# Substitutions in a minibinder against bacterial 3-demethylubiquinone-9 3-methyltransferase

The target is bacterial 3-demethylubiquinone-9 3-methyltransferase.

Target sequence: MLTVEFTVLGISCLGLNGGPAFQPSEAFSFQVATEDQAETDRYWNAIVGNGGQESACGWCKDRWGVSWQITPIALTRAYTSPDRAAASRAFQAMMTMKKIDVAAIEAAVRGVG

Starting binder sequence: DASEKLQPNVVFPFDPLKNSPEEIAELVEKYERDAAEQFRELLNMIATDPEVRKNYVEIISLILGDQ

All structures and binding outcomes here are computed predictions, with no affinity measurements behind them.

1. The binder substitution P8N is predicted to bind more weakly than the starting design, which serves as the reference. P8 sits in the binder's strand and rests against target F28 and F30, whereas the variant cannot be placed on the target with confidence. Asparagine is polar and generally ill suited to strands, so it may be a poor replacement for the proline ring here. P8 is retained.

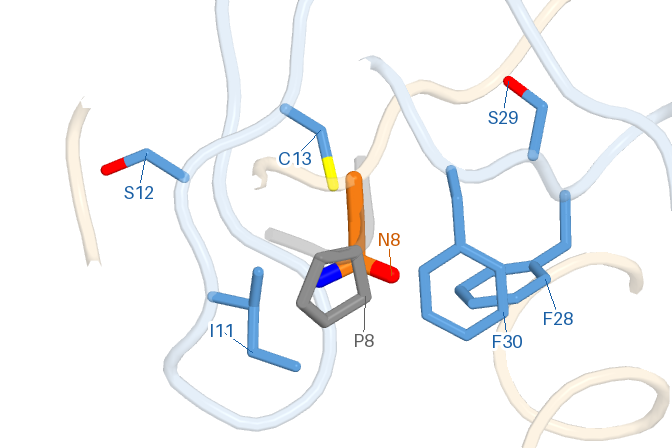
P8N is shown with the old side chain in gray, the new one in orange and target residues, including F28, S29 and F30, in blue. Dashes in these pictures mark polar contacts in a single prediction; the text goes by what most predictions agree on, which may be fewer bonds.

2. With N9V and V11T together, the design is predicted to bind more tightly. In the strand, V9 gives up asparagine's hydrogen bond and packing with target Q31 and instead meets target L14 and L16. In the following loop, T11 keeps the contact with target W59 and adds target L16 and F22. Both positions preserve their backbone hydrogen bonds, and binder P13 gains target P20. Broader nonpolar packing may explain the gain, though neither substitution is isolated. This variant becomes the reference.

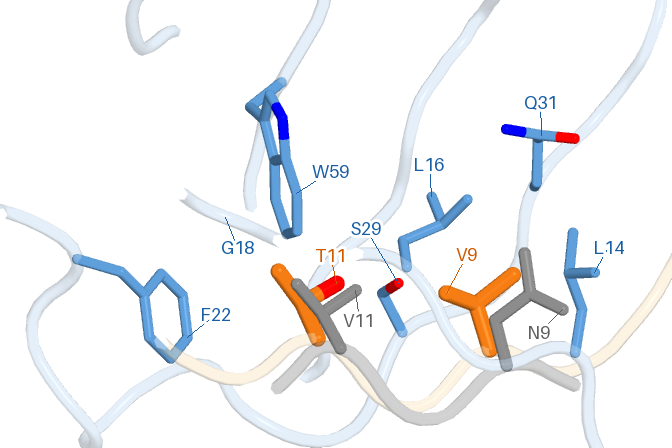
N9V and V11T are shown near target L14, L16, F22, Q31 and W59, with the old binder laid onto the new pose.

3. Combining E32A and Q38E in the first helix gives a variant predicted to bind more weakly. E32 packs against target F6 and hydrogen bonds to the backbone of target T7, while the short alanine only grazes target F6 and V8. E38 still engages target F28, but its other hydrogen bond moves from the backbone of target S25 to that of A27. Reduced reach at position 32 or the new charge at 38 could be responsible. Neither substitution is kept.

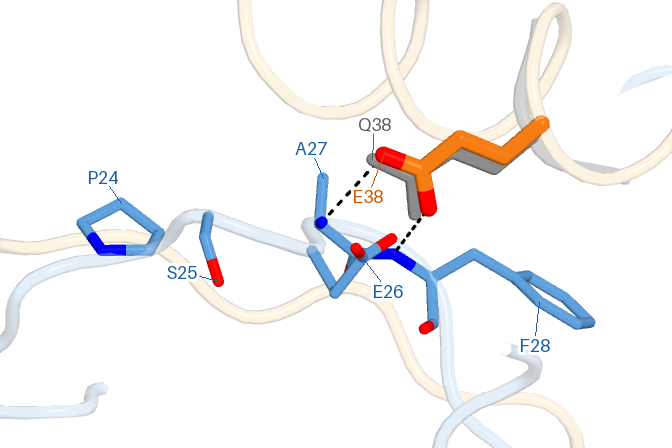
Q38E is shown beside target residues P24 through F28.

4. The M45F variant is predicted to bind far more weakly and is set aside. Both side chains lie against target W64 from the first helix, so the ring finds no new partner. Elsewhere, binder N55 loses its hydrogen bond to target N50, and binder Y31 loses target F22. A rigid ring may fit less well than flexible methionine, but the contacts do not fully explain so large a drop.

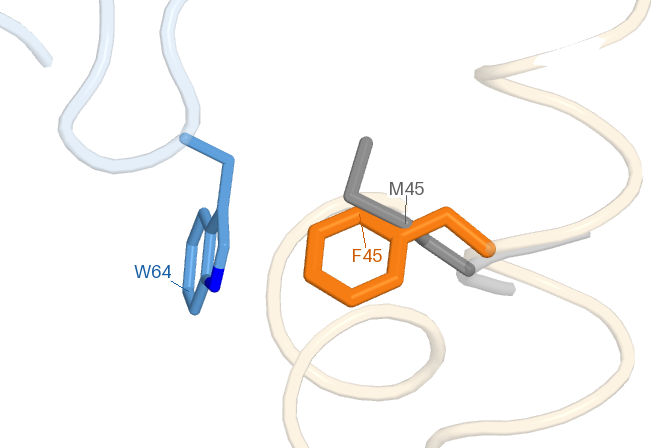
M45F is shown next to target W64.

5. When L6F is paired with E51G, the binder is predicted to bind far more weakly. In the reference, strand residue L6 contacts target F30, and E51 in the second helix forms a salt bridge with target R63. The variant has no reliable bound arrangement. Phenylalanine could crowd the strand, while glycine removes the charge and tends to destabilize helices. Their effects cannot be separated, and the reference stands.

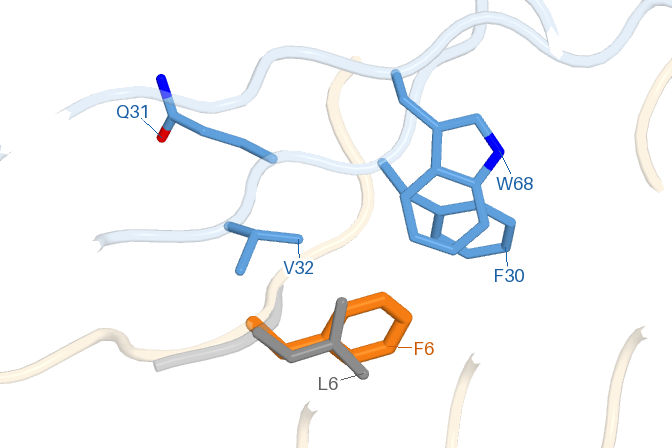
L6F is shown among target F30, Q31, V32 and W68.

6. N55F, in the second helix, yields a design predicted to bind more tightly. N55 hydrogen bonds to target N50 and touches target W64; F55 forgoes the bond and packs against target D62 and W64. Binder Y56 loses its packing with those two residues, and binder P13 leaves target P20. An aromatic ring beside the tryptophan plausibly buries enough surface to outweigh these losses. N55F is carried forward.

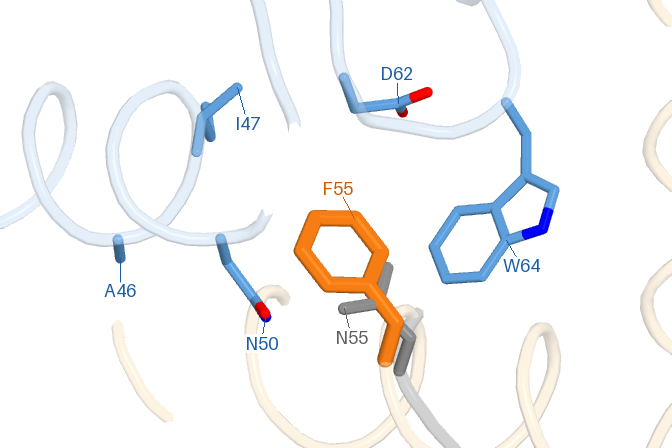
N55F is shown with target I47, N50, D62 and W64.

7. The variant carrying F39D and I63L is predicted to bind far more weakly. F39, in the first helix, nestles among target V8, L9, I11 and F28, while I63, in the second, meets target V32, Y43 and W68. The modelled variant complex is too uncertain for its contacts to be read. A carboxylate in a hydrophobic cluster is the likelier cause, although I63L may contribute. Both are dropped.

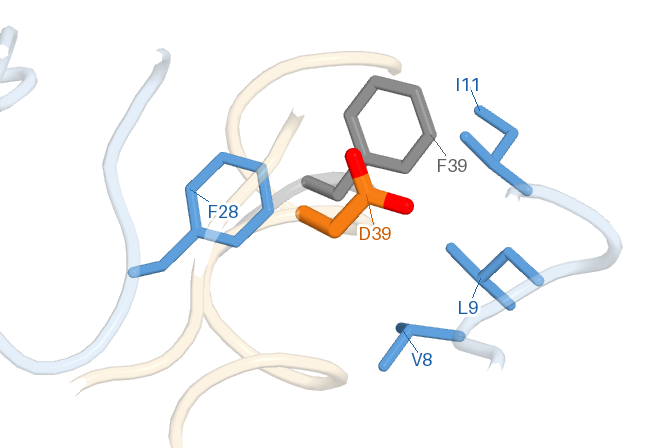
F39D is shown among target V8, L9, I11 and F28.

8. F12V and E32Q together produce a binder predicted to bind more tightly. Loop residue 12 keeps its backbone hydrogen bonds with target L16 and G18, but valine loses the ring's packing against target V4, F6 and L16. Q32 contacts target F6 just as E32 does, now without a charge. No contact is gained, so the contacts leave the improvement unexplained. Both substitutions enter the reference.

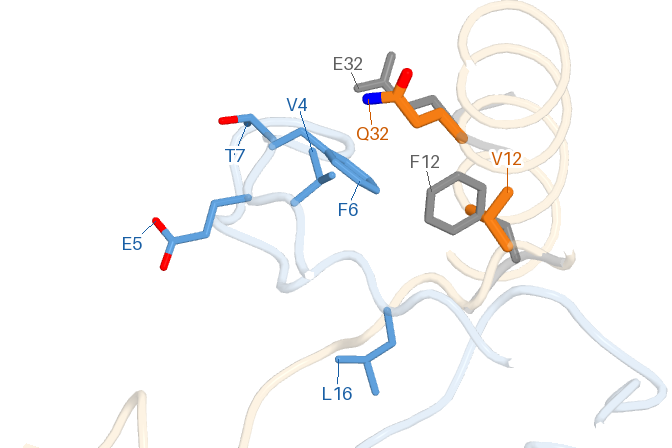
F12V and E32Q are shown with target V4, F6, T7 and L16.

9. With P8T and Q38F, the design is predicted to bind about as tightly as the reference. The binder shifts on the target: P8 touches target C13 and F28 and pairs with the backbone of L14, whereas T8 touches target L2, F28 and F30 and pairs with T3. F38 keeps packing against target F28 and trades target E26 for V66, but loses glutamine's hydrogen bond. Binder V10 gains backbone pairing with target E5. Gains and losses may cancel, and the reference is unchanged.

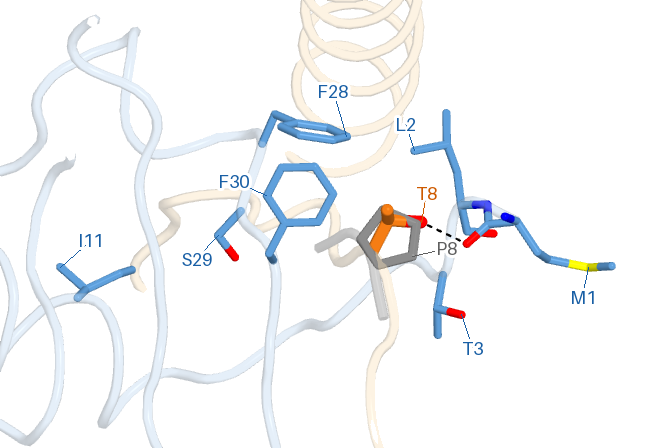
P8T is shown near target L2, T3, F28 and F30.

10. The P8I and F55K variant is predicted to bind more weakly. I8 retains proline's contacts and adds target I11 and F30, although neighboring binder Q7 loses a hydrogen bond to target Q31. K55 still reaches target W64 but no longer packs against target D62. Losing the aromatic ring is a plausible cost, consistent with variant 6, but P8I may share responsibility. Neither is adopted.

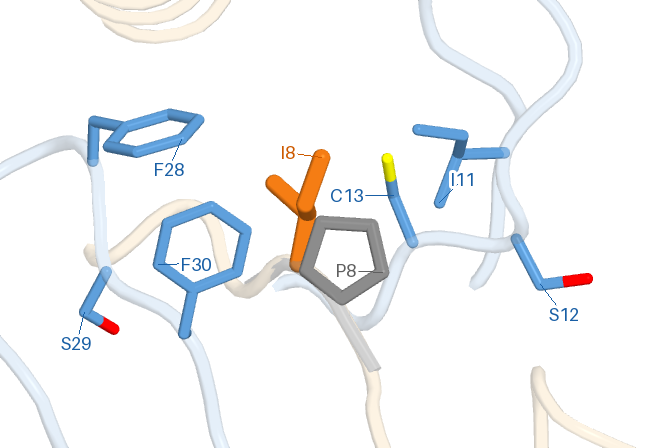
P8I is shown beside target I11, C13, F28 and F30.

11. Pairing P8I with I63L gives a design predicted to bind more weakly. Here I8 contacts target F28 and F30 but lacks proline's links to target C13 and L14. L63 stays against target V32 and Y43 and adds a backbone hydrogen bond to the latter, yet loses target W68. Binder Q7 and Q38 also lose hydrogen bonds. Side-chain shape may matter beyond hydrophobicity at either site, and P8 and I63 remain.

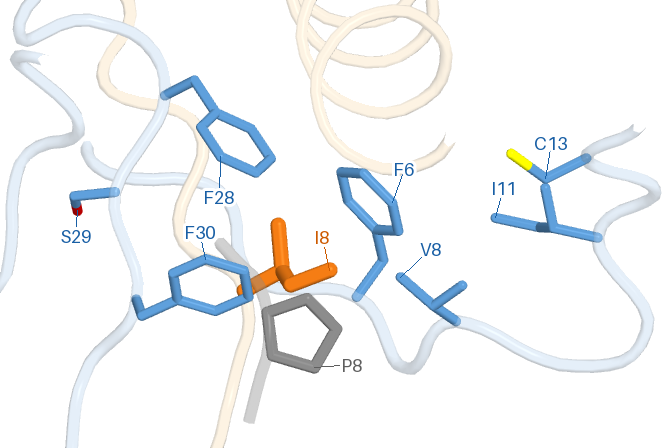
P8I is shown with target F6, V8, I11, C13, F28 and F30.

12. D49N leaves predicted binding essentially unchanged. Position 49 lies in the loop between the binder's helices, where neither side chain makes a lasting contact with the target, which probably explains why removing the charge matters little. Binder E51 picks up target W64 without evident benefit. The reference keeps D49.

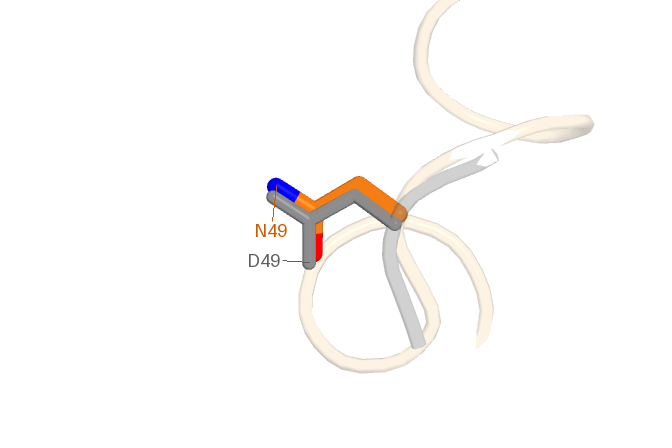
D49N is shown with no target residue close enough to be drawn.

13. With L6Y alone, the binder is predicted to bind far more weakly. Tyrosine keeps leucine's contact with target F30 and also reaches target W68, and some packing is gained elsewhere. However, binder Q7 loses a hydrogen bond to target Q31, and binder Q38 loses its bond to the backbone of target F28. The larger ring may disturb the seating of the strand, an inference that also fits the variant containing L6F. L6 is retained.

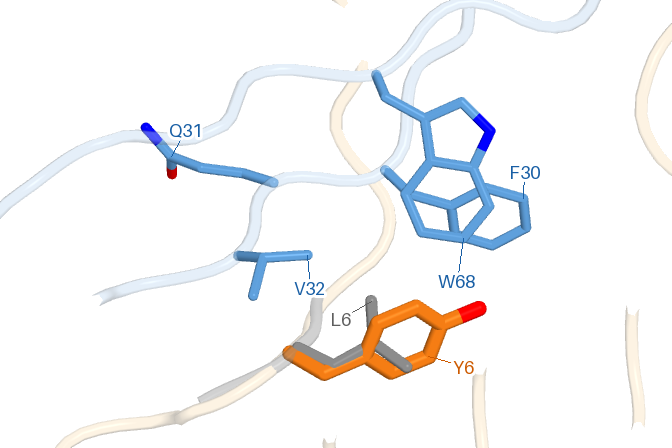
L6Y is shown among target F30, Q31, V32 and W68.

14. The variant with Q32H and D34I, both in the first helix, is predicted to bind more tightly. Q32 rests on target F6, whereas H32 has no consistent target partner. D34 only brushes target A27, while I34 packs against both P24 and A27 of the target. Binder T11 and P13 also gain target F22, and binder Q38 bonds to the backbone of target P24. Covering this small nonpolar patch may drive the gain, though D34I is not tested alone. Both substitutions join the reference.

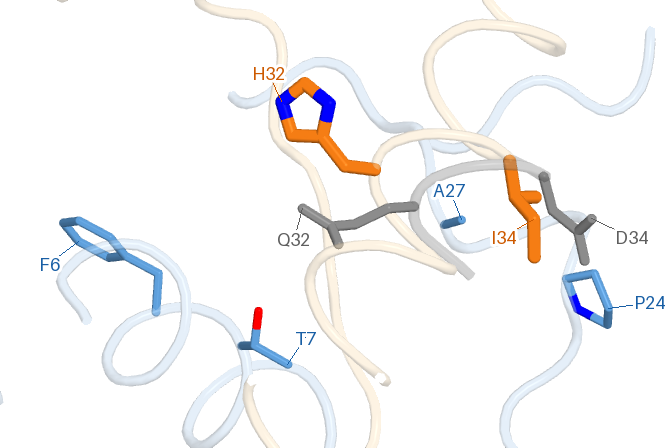
Q32H and D34I are shown with target F6, T7, P24 and A27.

15. V9N combined with Y56R makes a design predicted to bind far more weakly. V9 pairs with the backbone of target S29 and touches target Q31, while Y56 hydrogen bonds to target D62 and leans on target W68. No dependable pose emerges for the variant. Arginine may be unable to reproduce tyrosine's combined polar and aromatic fit, but V9N also reverses part of variant 2, so the cause is unresolved. Neither is kept.

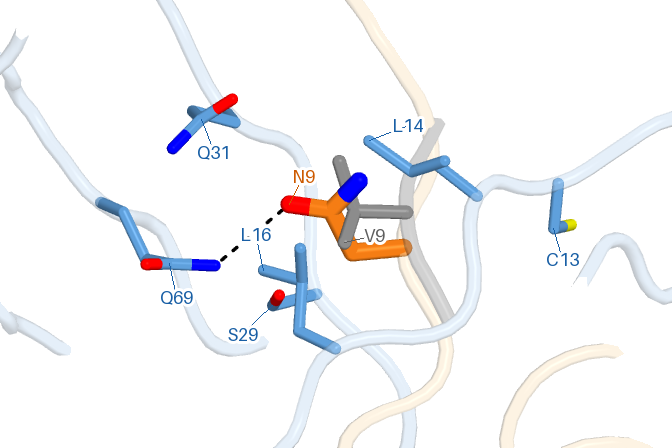
V9N is shown near target L14, L16, S29 and Q31.

16. The F14I variant is predicted to bind about as well as the reference. In the loop after the strand, F14 touches target V8, whereas I14 holds no steady contact. That interaction appears to contribute little, and F14 stays.

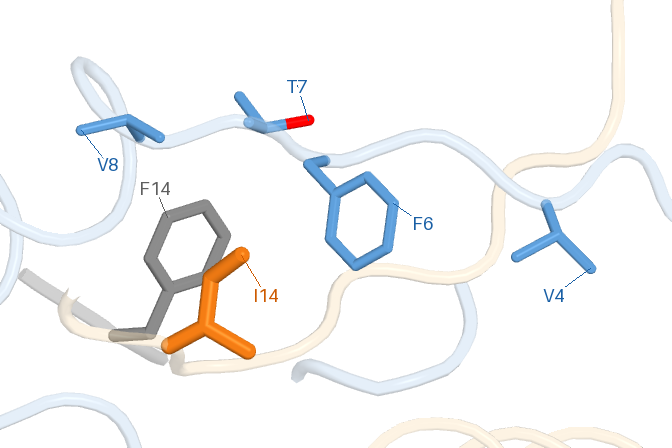
F14I is shown beside target V4, F6, T7 and V8.

The best design overall is variant 14, which is predicted to bind far more tightly than the start. It differs from the start by N9V, V11T, F12V, E32H (by way of E32Q), D34I and N55F.

Final binder sequence: DASEKLQPVVTVPFDPLKNSPEEIAELVEKYHRIAAEQFRELLNMIATDPEVRKFYVEIISLILGDQ

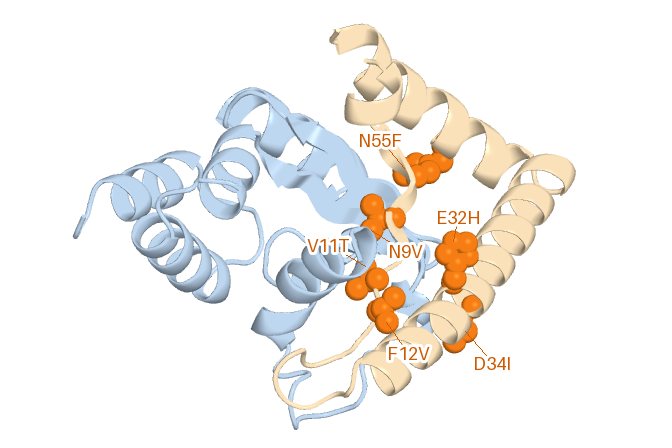
The whole final complex is shown with the target in pale blue, the binder in pale orange and the side chains that differ from the start as orange spheres.

The predictions favor a binder that pairs its backbone at positions 5, 7, 9 and 11 with target A33, Q31, S29 and A27, and covers the adjoining hydrophobic surface. Along this segment they favor leucine at 6 against target F30, proline at 8 against target F28, and V9 together with T11.

In the first helix, the favored design places nonpolar I34, A35, F39 and L42 over target P24, A27, F28, F30 and V66, while neutral Q38 hydrogen bonds to the target backbone. In the second, phenylalanine at 55 beside target W64 is the only predicted gain traced to a single substitution. Binder Y56, I59, L62 and I63 extend the packing across target Y43 and W68, and binder K5 and E51 supply charges complementary to target E39 and R63.

The predictions disfavor tyrosine at binder position 6, asparagine at 8 and phenylalanine at 45. Paired substitutions suggest, less firmly, avoiding phenylalanine at 6, isoleucine at 8, leucine at 63 and charged residues at 38, 39, 55 or 56. Loop positions 14 and 49 tolerate the changes tried. Extra contacts alone do not ensure tighter predicted binding, particularly when existing hydrogen bonds are lost.